Researcher: The target is 3-isopropylmalate dehydratase small subunit 2 from Thermotoga maritima: MVVKIKGKVFVFGDNVNTDEIIPARYLNTSDPQELAKYCMEDARPGFGRRDDIKGSIIVAGENFGCGSSREHAPVAIKAAGISCVIAKSFARIFFRNAINIGLPIVELKEADEFEEGDIAEVDLENGVVRNLTKGKEYRIRPYPEFLMKIMEAGGWLEYCLKEVGE

The starting design is a 71-residue minibinder: MRLRQNILLARLLRRLMKPFEEWIEEGGDHPSDDGYQALYETIAAYRERVRARIAAMRAAGETSDLSLKNV

Computed backbone of the complex, before any changes:
């Protein structure tokens, strides 16, 4: 069963692009742990190396992951220990790439009601987001069973290869 | 990866694509539906590559106890 996600909120703004998420100067590696060190480096220097981001939740505005179709961006976020990204909207290719690797993403028009340091809870299976700090609850589109399986396996390809005994 | 495993993989990818189609159709006017469509297209393209691999393996003489049904 997929566990409820609970963590401290880190707030970013609108139009956080893939170069801000993982700058091109760090793309000489595909190692997730190296990419994680520089997660969000050009939006908030040093962010990827903080201990308090493990299990946390990024909350952003419009068009998160815009810019180039950089697959390293959701990899860096997931490898840094970020449990989920909530945003008002996501760029199409970032959205695809995040689901591809089992990074939970949530579209929420009320994302701007969260503040830095709030504690949030996300229940993907039941389609509920809670701001535990402010005592607010929001309904979202629940993840169906097939998406939950993809999240648990760490990606749709990982799910499929496990199922066929690779 | 052996021929049998590729057949099972193609069948699984076909089964995975159906709920994506239904999910996209049920999503309505949600902005994230475009991202799910892009993911569906990615899975479909990968399934076609697996099907091509199956054909090549059979042409090379590999055999399996599984038919090509639903690949």
């Amino acid at each position: 069963m997929v566990v409820k996600i609970k963590g401290k909120v880190f707030v970013f703004g609108d139009n956080v692009n893939t170069d801000e998420i993982i700058p091109a100067r760090y793309l000489n590696t595909s190692d997730p742990q190296e990419l994680a060190k520089y997660c969000m480096e050009d939006a908030r220097p040093g962010f990827g190396r903080r201990d308090d981001i493990k299990g946390s939740i990024i909350v952003a505005g419009e068009n998160f992951g815009c810019g180039s179709s950089r697959e390293h961006a959701p990899v860096a976020i997931k490898a840094a220990g970020i449990s989920c990204v909530i945003a008002k909207s996501f760029a199409r290719i970032f959205f695809r790439n995040a689901i591809n690797i089992g990074l939970p993403i949530v579209e929420l028009k009320e994302a701007d009601e969260f503040e830095e340091g709030d504690i949030a809870e996300v229940d993907l299976e039941n389609g509920v987001v809670r701001n535990l700090t402010k005592g607010k609850e929001y309904r979202i589109r629940p993840y169906p069973e097939f998406l939950m399986k993809i999240m648990e396996a760490g990606g749709w390809l990982e799910y499929c290869l496990k199922e066929v005994g690779e | 990866m052996r021929l049998r495993q590729n057949i099972l993989l193609a069948r699984l990818l076909r089964r995975l694509m159906k709920p994506f189609e239904e999910w996209i159709e049920e999503g309505g006017d949600h902005p994230s539906d475009d991202g799910y469509q892009a993911l569906y297209e990615t899975i479909a393209a990968y399934r076609e590559r697996v099907r091509a691999r199956i054909a090549a393996m059979r042409a090379a003489g590999e055999t399996s106890d599984l038919s090509l049904k639903n690949v």

Where does it sit?

Modeller: Every structure and outcome here is a computer prediction, with nothing measured. Binder helix 1 runs from the target's C160 and V164 to F146 and the loop bearing R141. Helix 2 covers the target's R92, F95, R96, I99 and W156. Below, residues numbered above 71 are the target's, and the rest are the binder's.

Researcher: Each round is compared with the reference, the best design so far. What do L12G and G35Y do?

Modeller: Predicted affinity is lower. L12 rests against the target's C160 and E163, which glycine only grazes. Y35 reaches R92 and F95, but its neighbours S32, D34 and L39 lose some packing. Either replacement could be responsible.

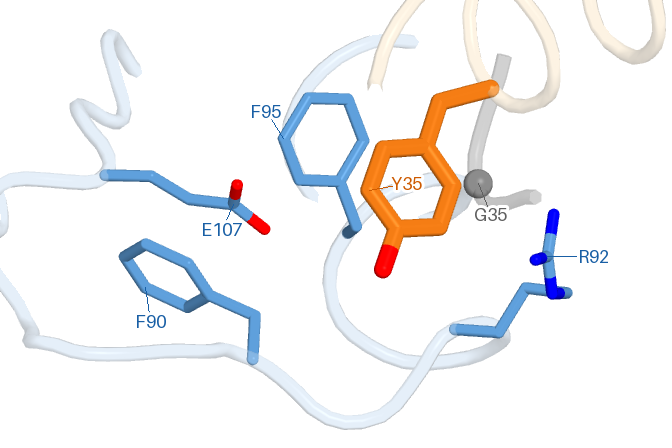
G35Y near target R92 and F95, with the old side chain gray, the new one orange and target residues blue. In every panel, a dashed line is a polar contact in that particular model; the discussion ignores those that don't recur across predictions.

Researcher: What about S32F, in helix 2?

Modeller: It comes out far behind in the prediction. Serine lies against the target's F95, whereas the variant cannot be placed reliably. A phenyl ring may be too bulky there.

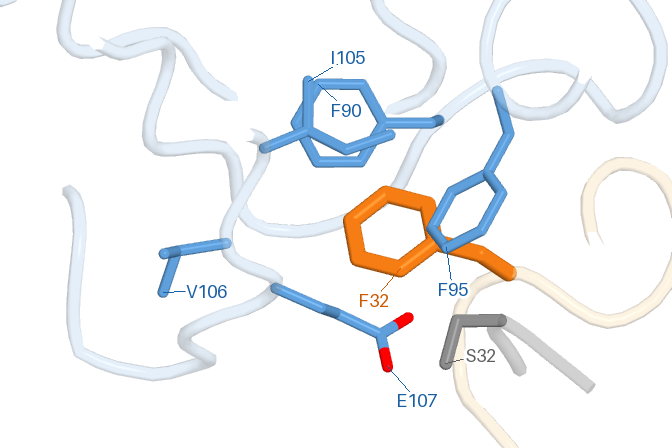
S32F laid onto the earlier design's pose, near target F90, F95 and E107.

Researcher: And L12F with L16V, both in helix 1?

Modeller: The pair is far inferior by the score. L12 meets the target's C160 and E163, and L16 meets F146. The variant has no dependable pose, so contacts cannot show which replacement matters.

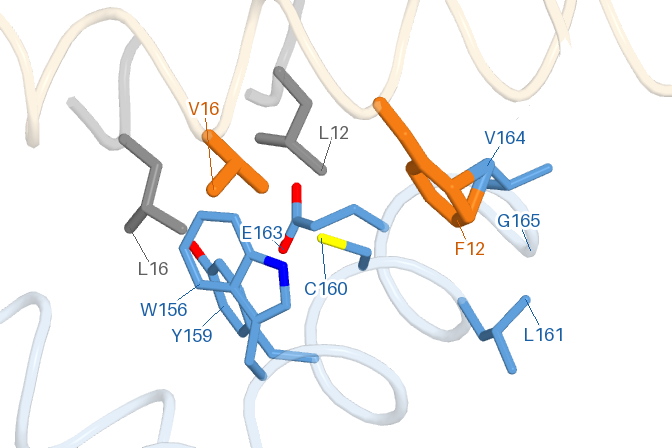
L12F and L16V near target W156, C160 and E163.

Researcher: How about L12A with W23F?

Modeller: Predicted affinity is much higher, and this becomes the reference. A12 still touches C160, while F23 preserves tryptophan's packing on R141, P144 and F146 and the backbone hydrogen bond to R141. Binder L9 now reaches L161, L16 reaches C160, and R15 forms a salt bridge with E163. Smaller side chains may let helix 1 settle better, though neither replacement can be credited alone.

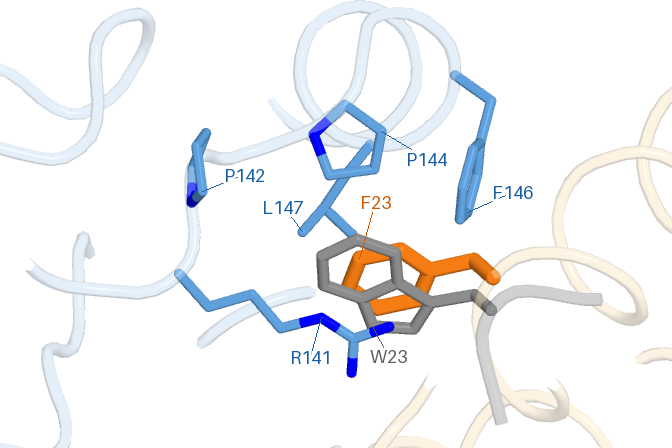
W23F beside target R141, P144 and F146.

Researcher: What does P31T do to that design?

Modeller: It is predicted to be harmless, without a gain, so proline stays. Threonine trades packing against the target's E107 for hydrogen bonding to it, apparently an even exchange.

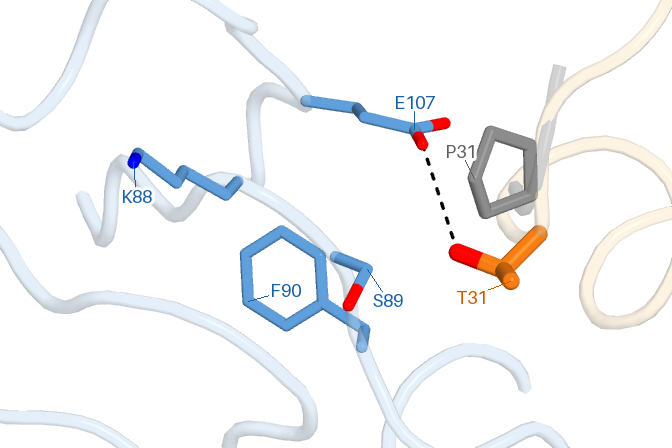
P31T near target F90 and E107.

Researcher: What happens with L16H and Q37M?

Modeller: They are predicted to diminish binding sharply. In the reference, L16 sits among the target's F146, I150, Y159 and C160. Histidine retains only Y159 of these and hydrogen-bonds to E163. Position 37 just brushes R92 either way, so lost hydrophobic contact at 16 is the likelier cause.

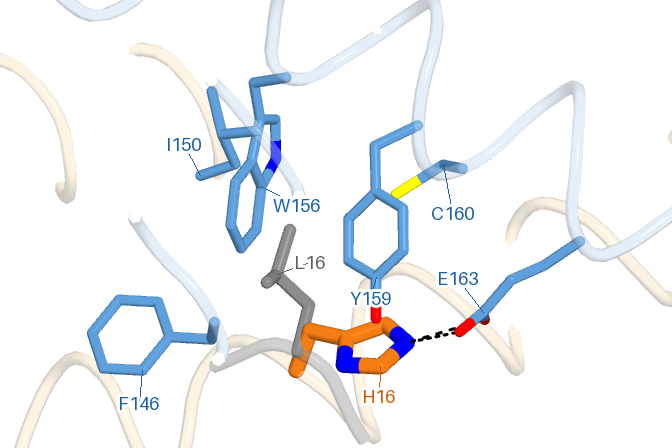
L16H among target F146, I150, Y159 and E163.

Researcher: And L39D, in helix 2?

Modeller: Predicted affinity is far lower. Leucine nestles against the target's R96, I99 and N100, and with aspartate no convincing complex emerges. Burying a carboxylate probably costs more than the nearby arginine can repay.

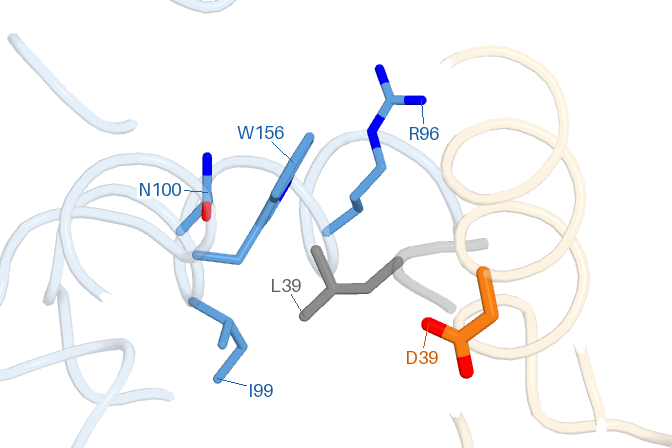
L39D laid onto the earlier design's pose, near target R96, I99 and N100.

Researcher: How do F23Q and Y36R fare together?

Modeller: They fall far behind in the prediction. Q23 keeps P144 and F146 but lets go of R141. R36 gives up tyrosine's packing on F95 and L147, and binder L9 and L16 lose contacts too. Polar chains seem poor substitutes for these rings, although their effects are not separated.

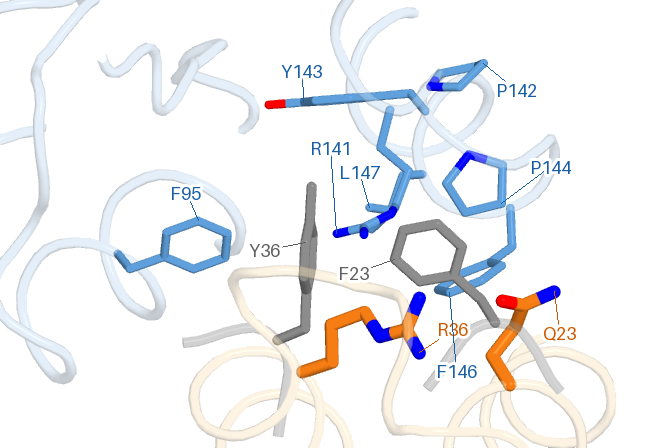
F23Q and Y36R near target F95, R141, F146 and L147.

Researcher: What about L39V?

Modeller: It is predicted to boost binding and joins L12A and W23F in the reference. Valine holds R96 and I99 while releasing N100. Binder Y36 gains I99, S32 switches its hydrogen bonding from E107 to R141, and P31 leaves E107. A shorter side chain that remains hydrophobic may let helix 2 seat more comfortably.

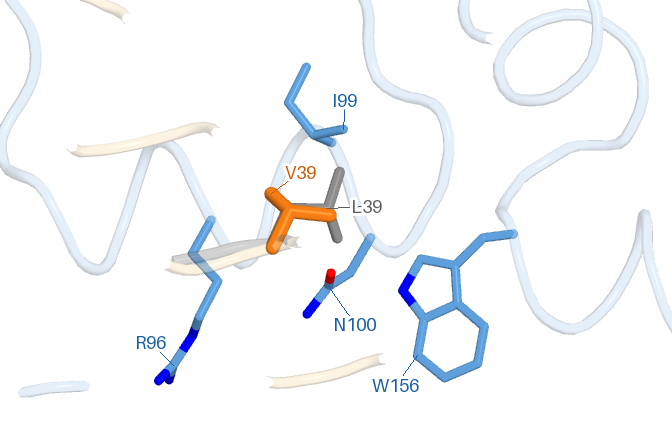
L39V beside target R96, I99 and N100.

Researcher: And N6A, early in helix 1?

Modeller: Predicted affinity is about the same, and N6 stays. Neither side chain makes lasting contact with the target, which probably explains the indifference.

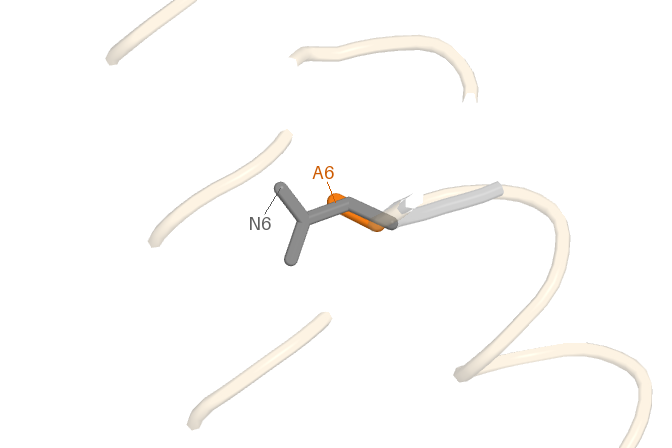
N6A, with no target residue close enough to draw.

Researcher: What does A12V do?

Modeller: It is predicted to be very harmful. Alanine fits against the target's C160, but the valine variant finds no reliable placement. Size alone is an unlikely explanation, since the starting design docks with leucine. Valine branches right beside the backbone, which may crowd this spot and suits a helix less well.

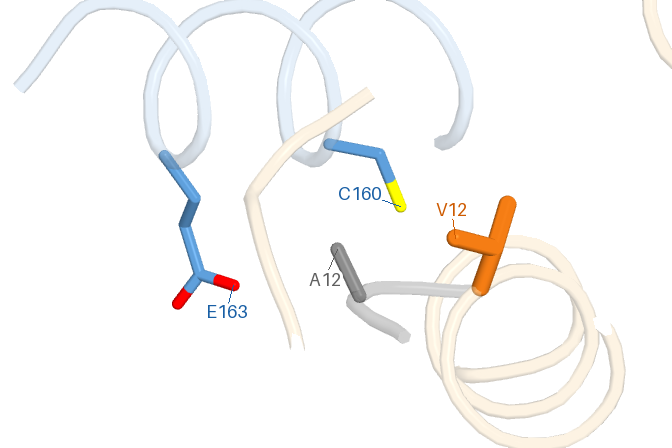
A12V laid onto the earlier design's pose, near target C160 and E163.

Researcher: How about P19D in helix 1 with H30A in the loop?

Modeller: They come out level in the prediction, and neither is kept. Aspartate touches F146 as proline does. Alanine loses most of histidine's contact with R141, while binder F20 picks up I150. Neither original side chain appears essential, though opposing effects could cancel.

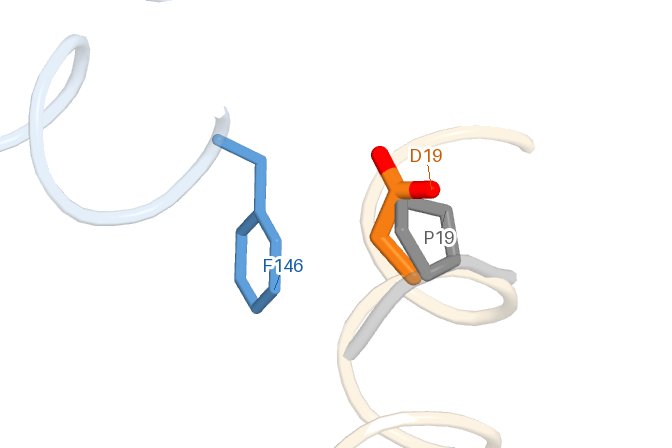
P19D beside target F146.

Researcher: And I43V, in helix 2?

Modeller: It is roughly equal by the score, so I43 remains. Both side chains lean on the target's W156, suggesting that isoleucine's extra carbon adds little.

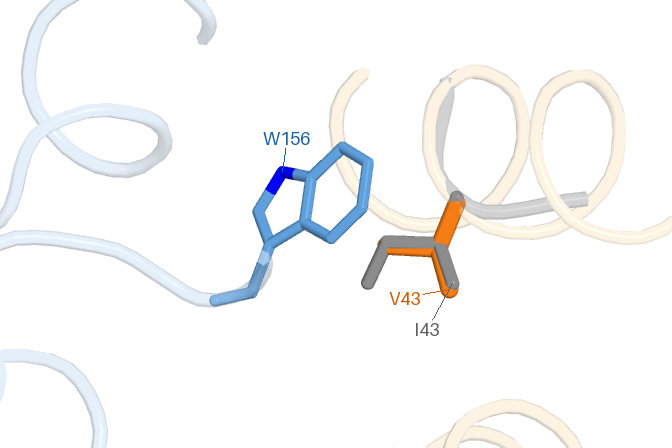
I43V beside target W156.

Researcher: What if L9A accompanies I43V?

Modeller: Predicted affinity is much lower. L9 spans the target's C160, L161 and V164, a patch that alanine hardly reaches, and binder A12 shifts from C160 to E163. V43 still meets W156. Because I43V alone changes little, the loss points to L9A.

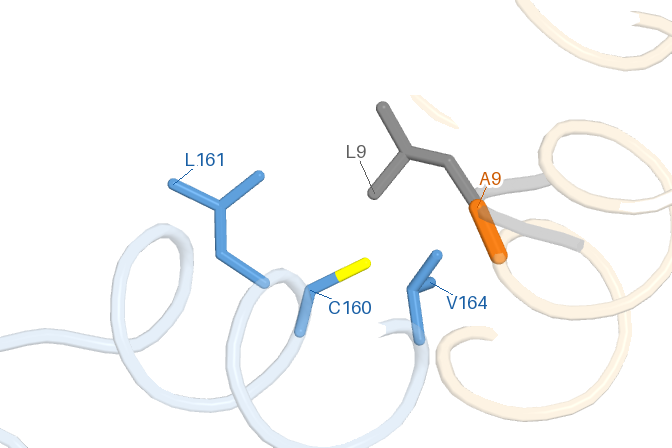
L9A near target C160, L161 and V164.

Researcher: What comes of E41K with I43Q?

Modeller: The variant is far inferior by the score and lacks a trustworthy pose. In the reference, E41 forms a salt bridge with R92, and I43 touches W156. Lysine could repel that arginine, and glutamine puts a polar group at a hydrophobic contact. Either or both may matter.

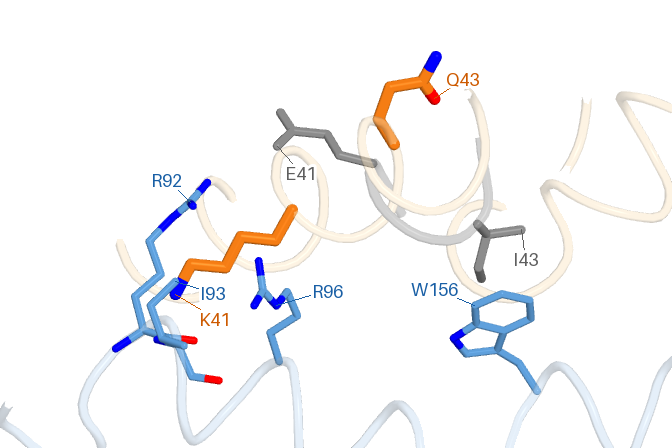
E41K and I43Q laid onto the earlier design's pose, near target R92 and W156.

Researcher: And L16F with F23E?

Modeller: Together they are predicted to diminish binding greatly. F16 keeps leucine's partners and adds Y159. E23 forms a salt bridge with R141 and still touches F146, but loses the backbone hydrogen bond and the packing on R141 and P144. Binder D34 also loses its salt bridge with R92. Removing the ring at 23 is a plausible cause, but it is not isolated.

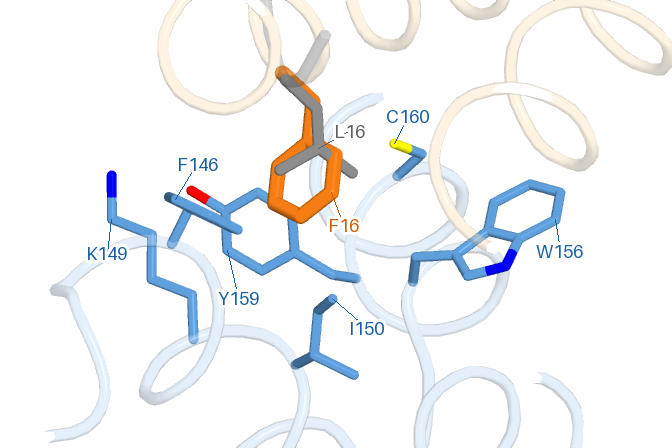
L16F among target F146, I150, W156 and Y159.

Researcher: How does A38W fare, in helix 2?

Modeller: It comes out behind in the prediction. Tryptophan adds I93 to alanine's contacts with R92 and R96, but binder E41 loses its salt bridge with R92, and S32 its hydrogen bond to R141. The large ring seems to disturb more than it contributes.

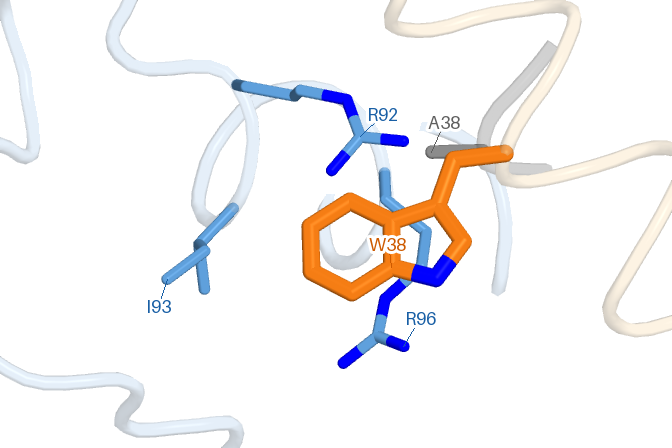
A38W beside target R92, I93 and R96.

Researcher: What about L16V by itself?

Modeller: It is predicted to be harmless, and the reference stands. Valine keeps I150 and C160 and exchanges F146 and W156 for Y159, while binder F20 gains I150. This casts suspicion on L12F in the earlier pairing, although that round used a different reference.

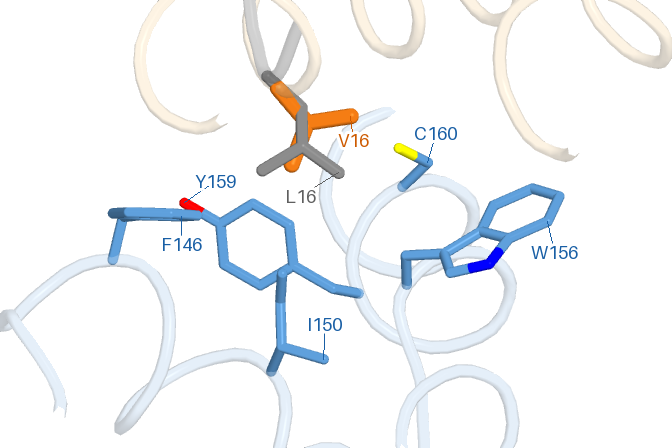
L16V near target I150, Y159 and C160.

Researcher: And H30Y with T42S?

Modeller: Predicted affinity hardly moves, so neither is carried forward. Tyrosine lies against R141 just as histidine does. At 42, serine replaces threonine's packing on W156 with a hydrogen bond to N100, perhaps of similar worth.

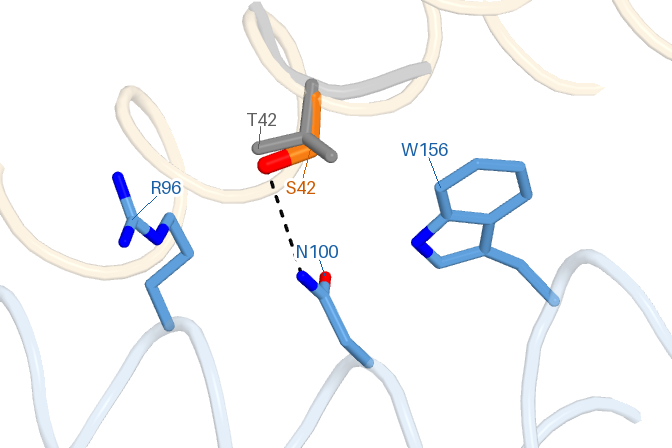
T42S near target R96, N100 and W156.

Researcher: Which design is best overall?

Modeller: The one carrying L12A, W23F and L39V, which comes out far ahead of the start in the prediction and has a confidently modelled interface. Its sequence is: MRLRQNILLARALRRLMKPFEEFIEEGGDHPSDDGYQAVYETIAAYRERVRARIAAMRAAGETSDLSLKNV

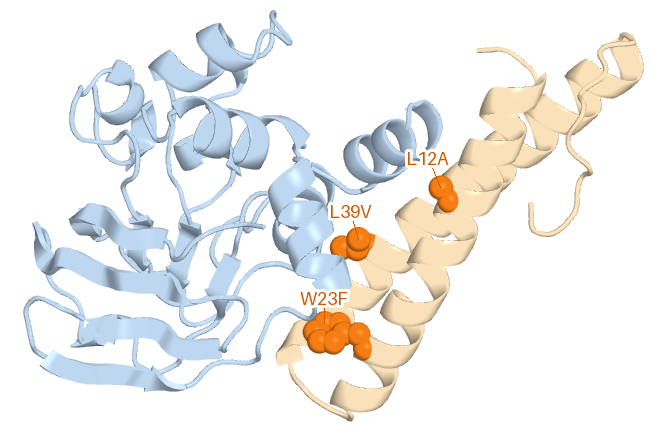
The whole final complex, target pale blue and binder pale orange, with the side chains changed by L12A, W23F and L39V as orange spheres.

Researcher: What does this target want from a binder?

Modeller: The predictions favor closely fitted hydrophobic side chains. On helix 1, that means leucine at 9 to reach the target's C160, L161 and V164, alanine at 12 against C160, leucine or valine at 16 near I150, and an aromatic ring at 23 over R141, P144 and F146. On helix 2, they favor small residues at 32 and 38, valine at 39 against R96 and I99, and isoleucine or valine at 43 on W156.

The best design also keeps Y36 against F95, I99 and L147, with salt bridges from R15 to E163, D33 to R141, and D34 and E41 to R92. Positions 6, 19, 30, 31 and 42 tolerate the replacements tried.

The predictions argue against shortening L9, valine at 12, large rings at 32 or 38, and aspartate at 39. Polar replacements at 16, 23, 36 or 43 and charge reversal at 41 also look unfavorable, though that evidence comes only from paired replacements.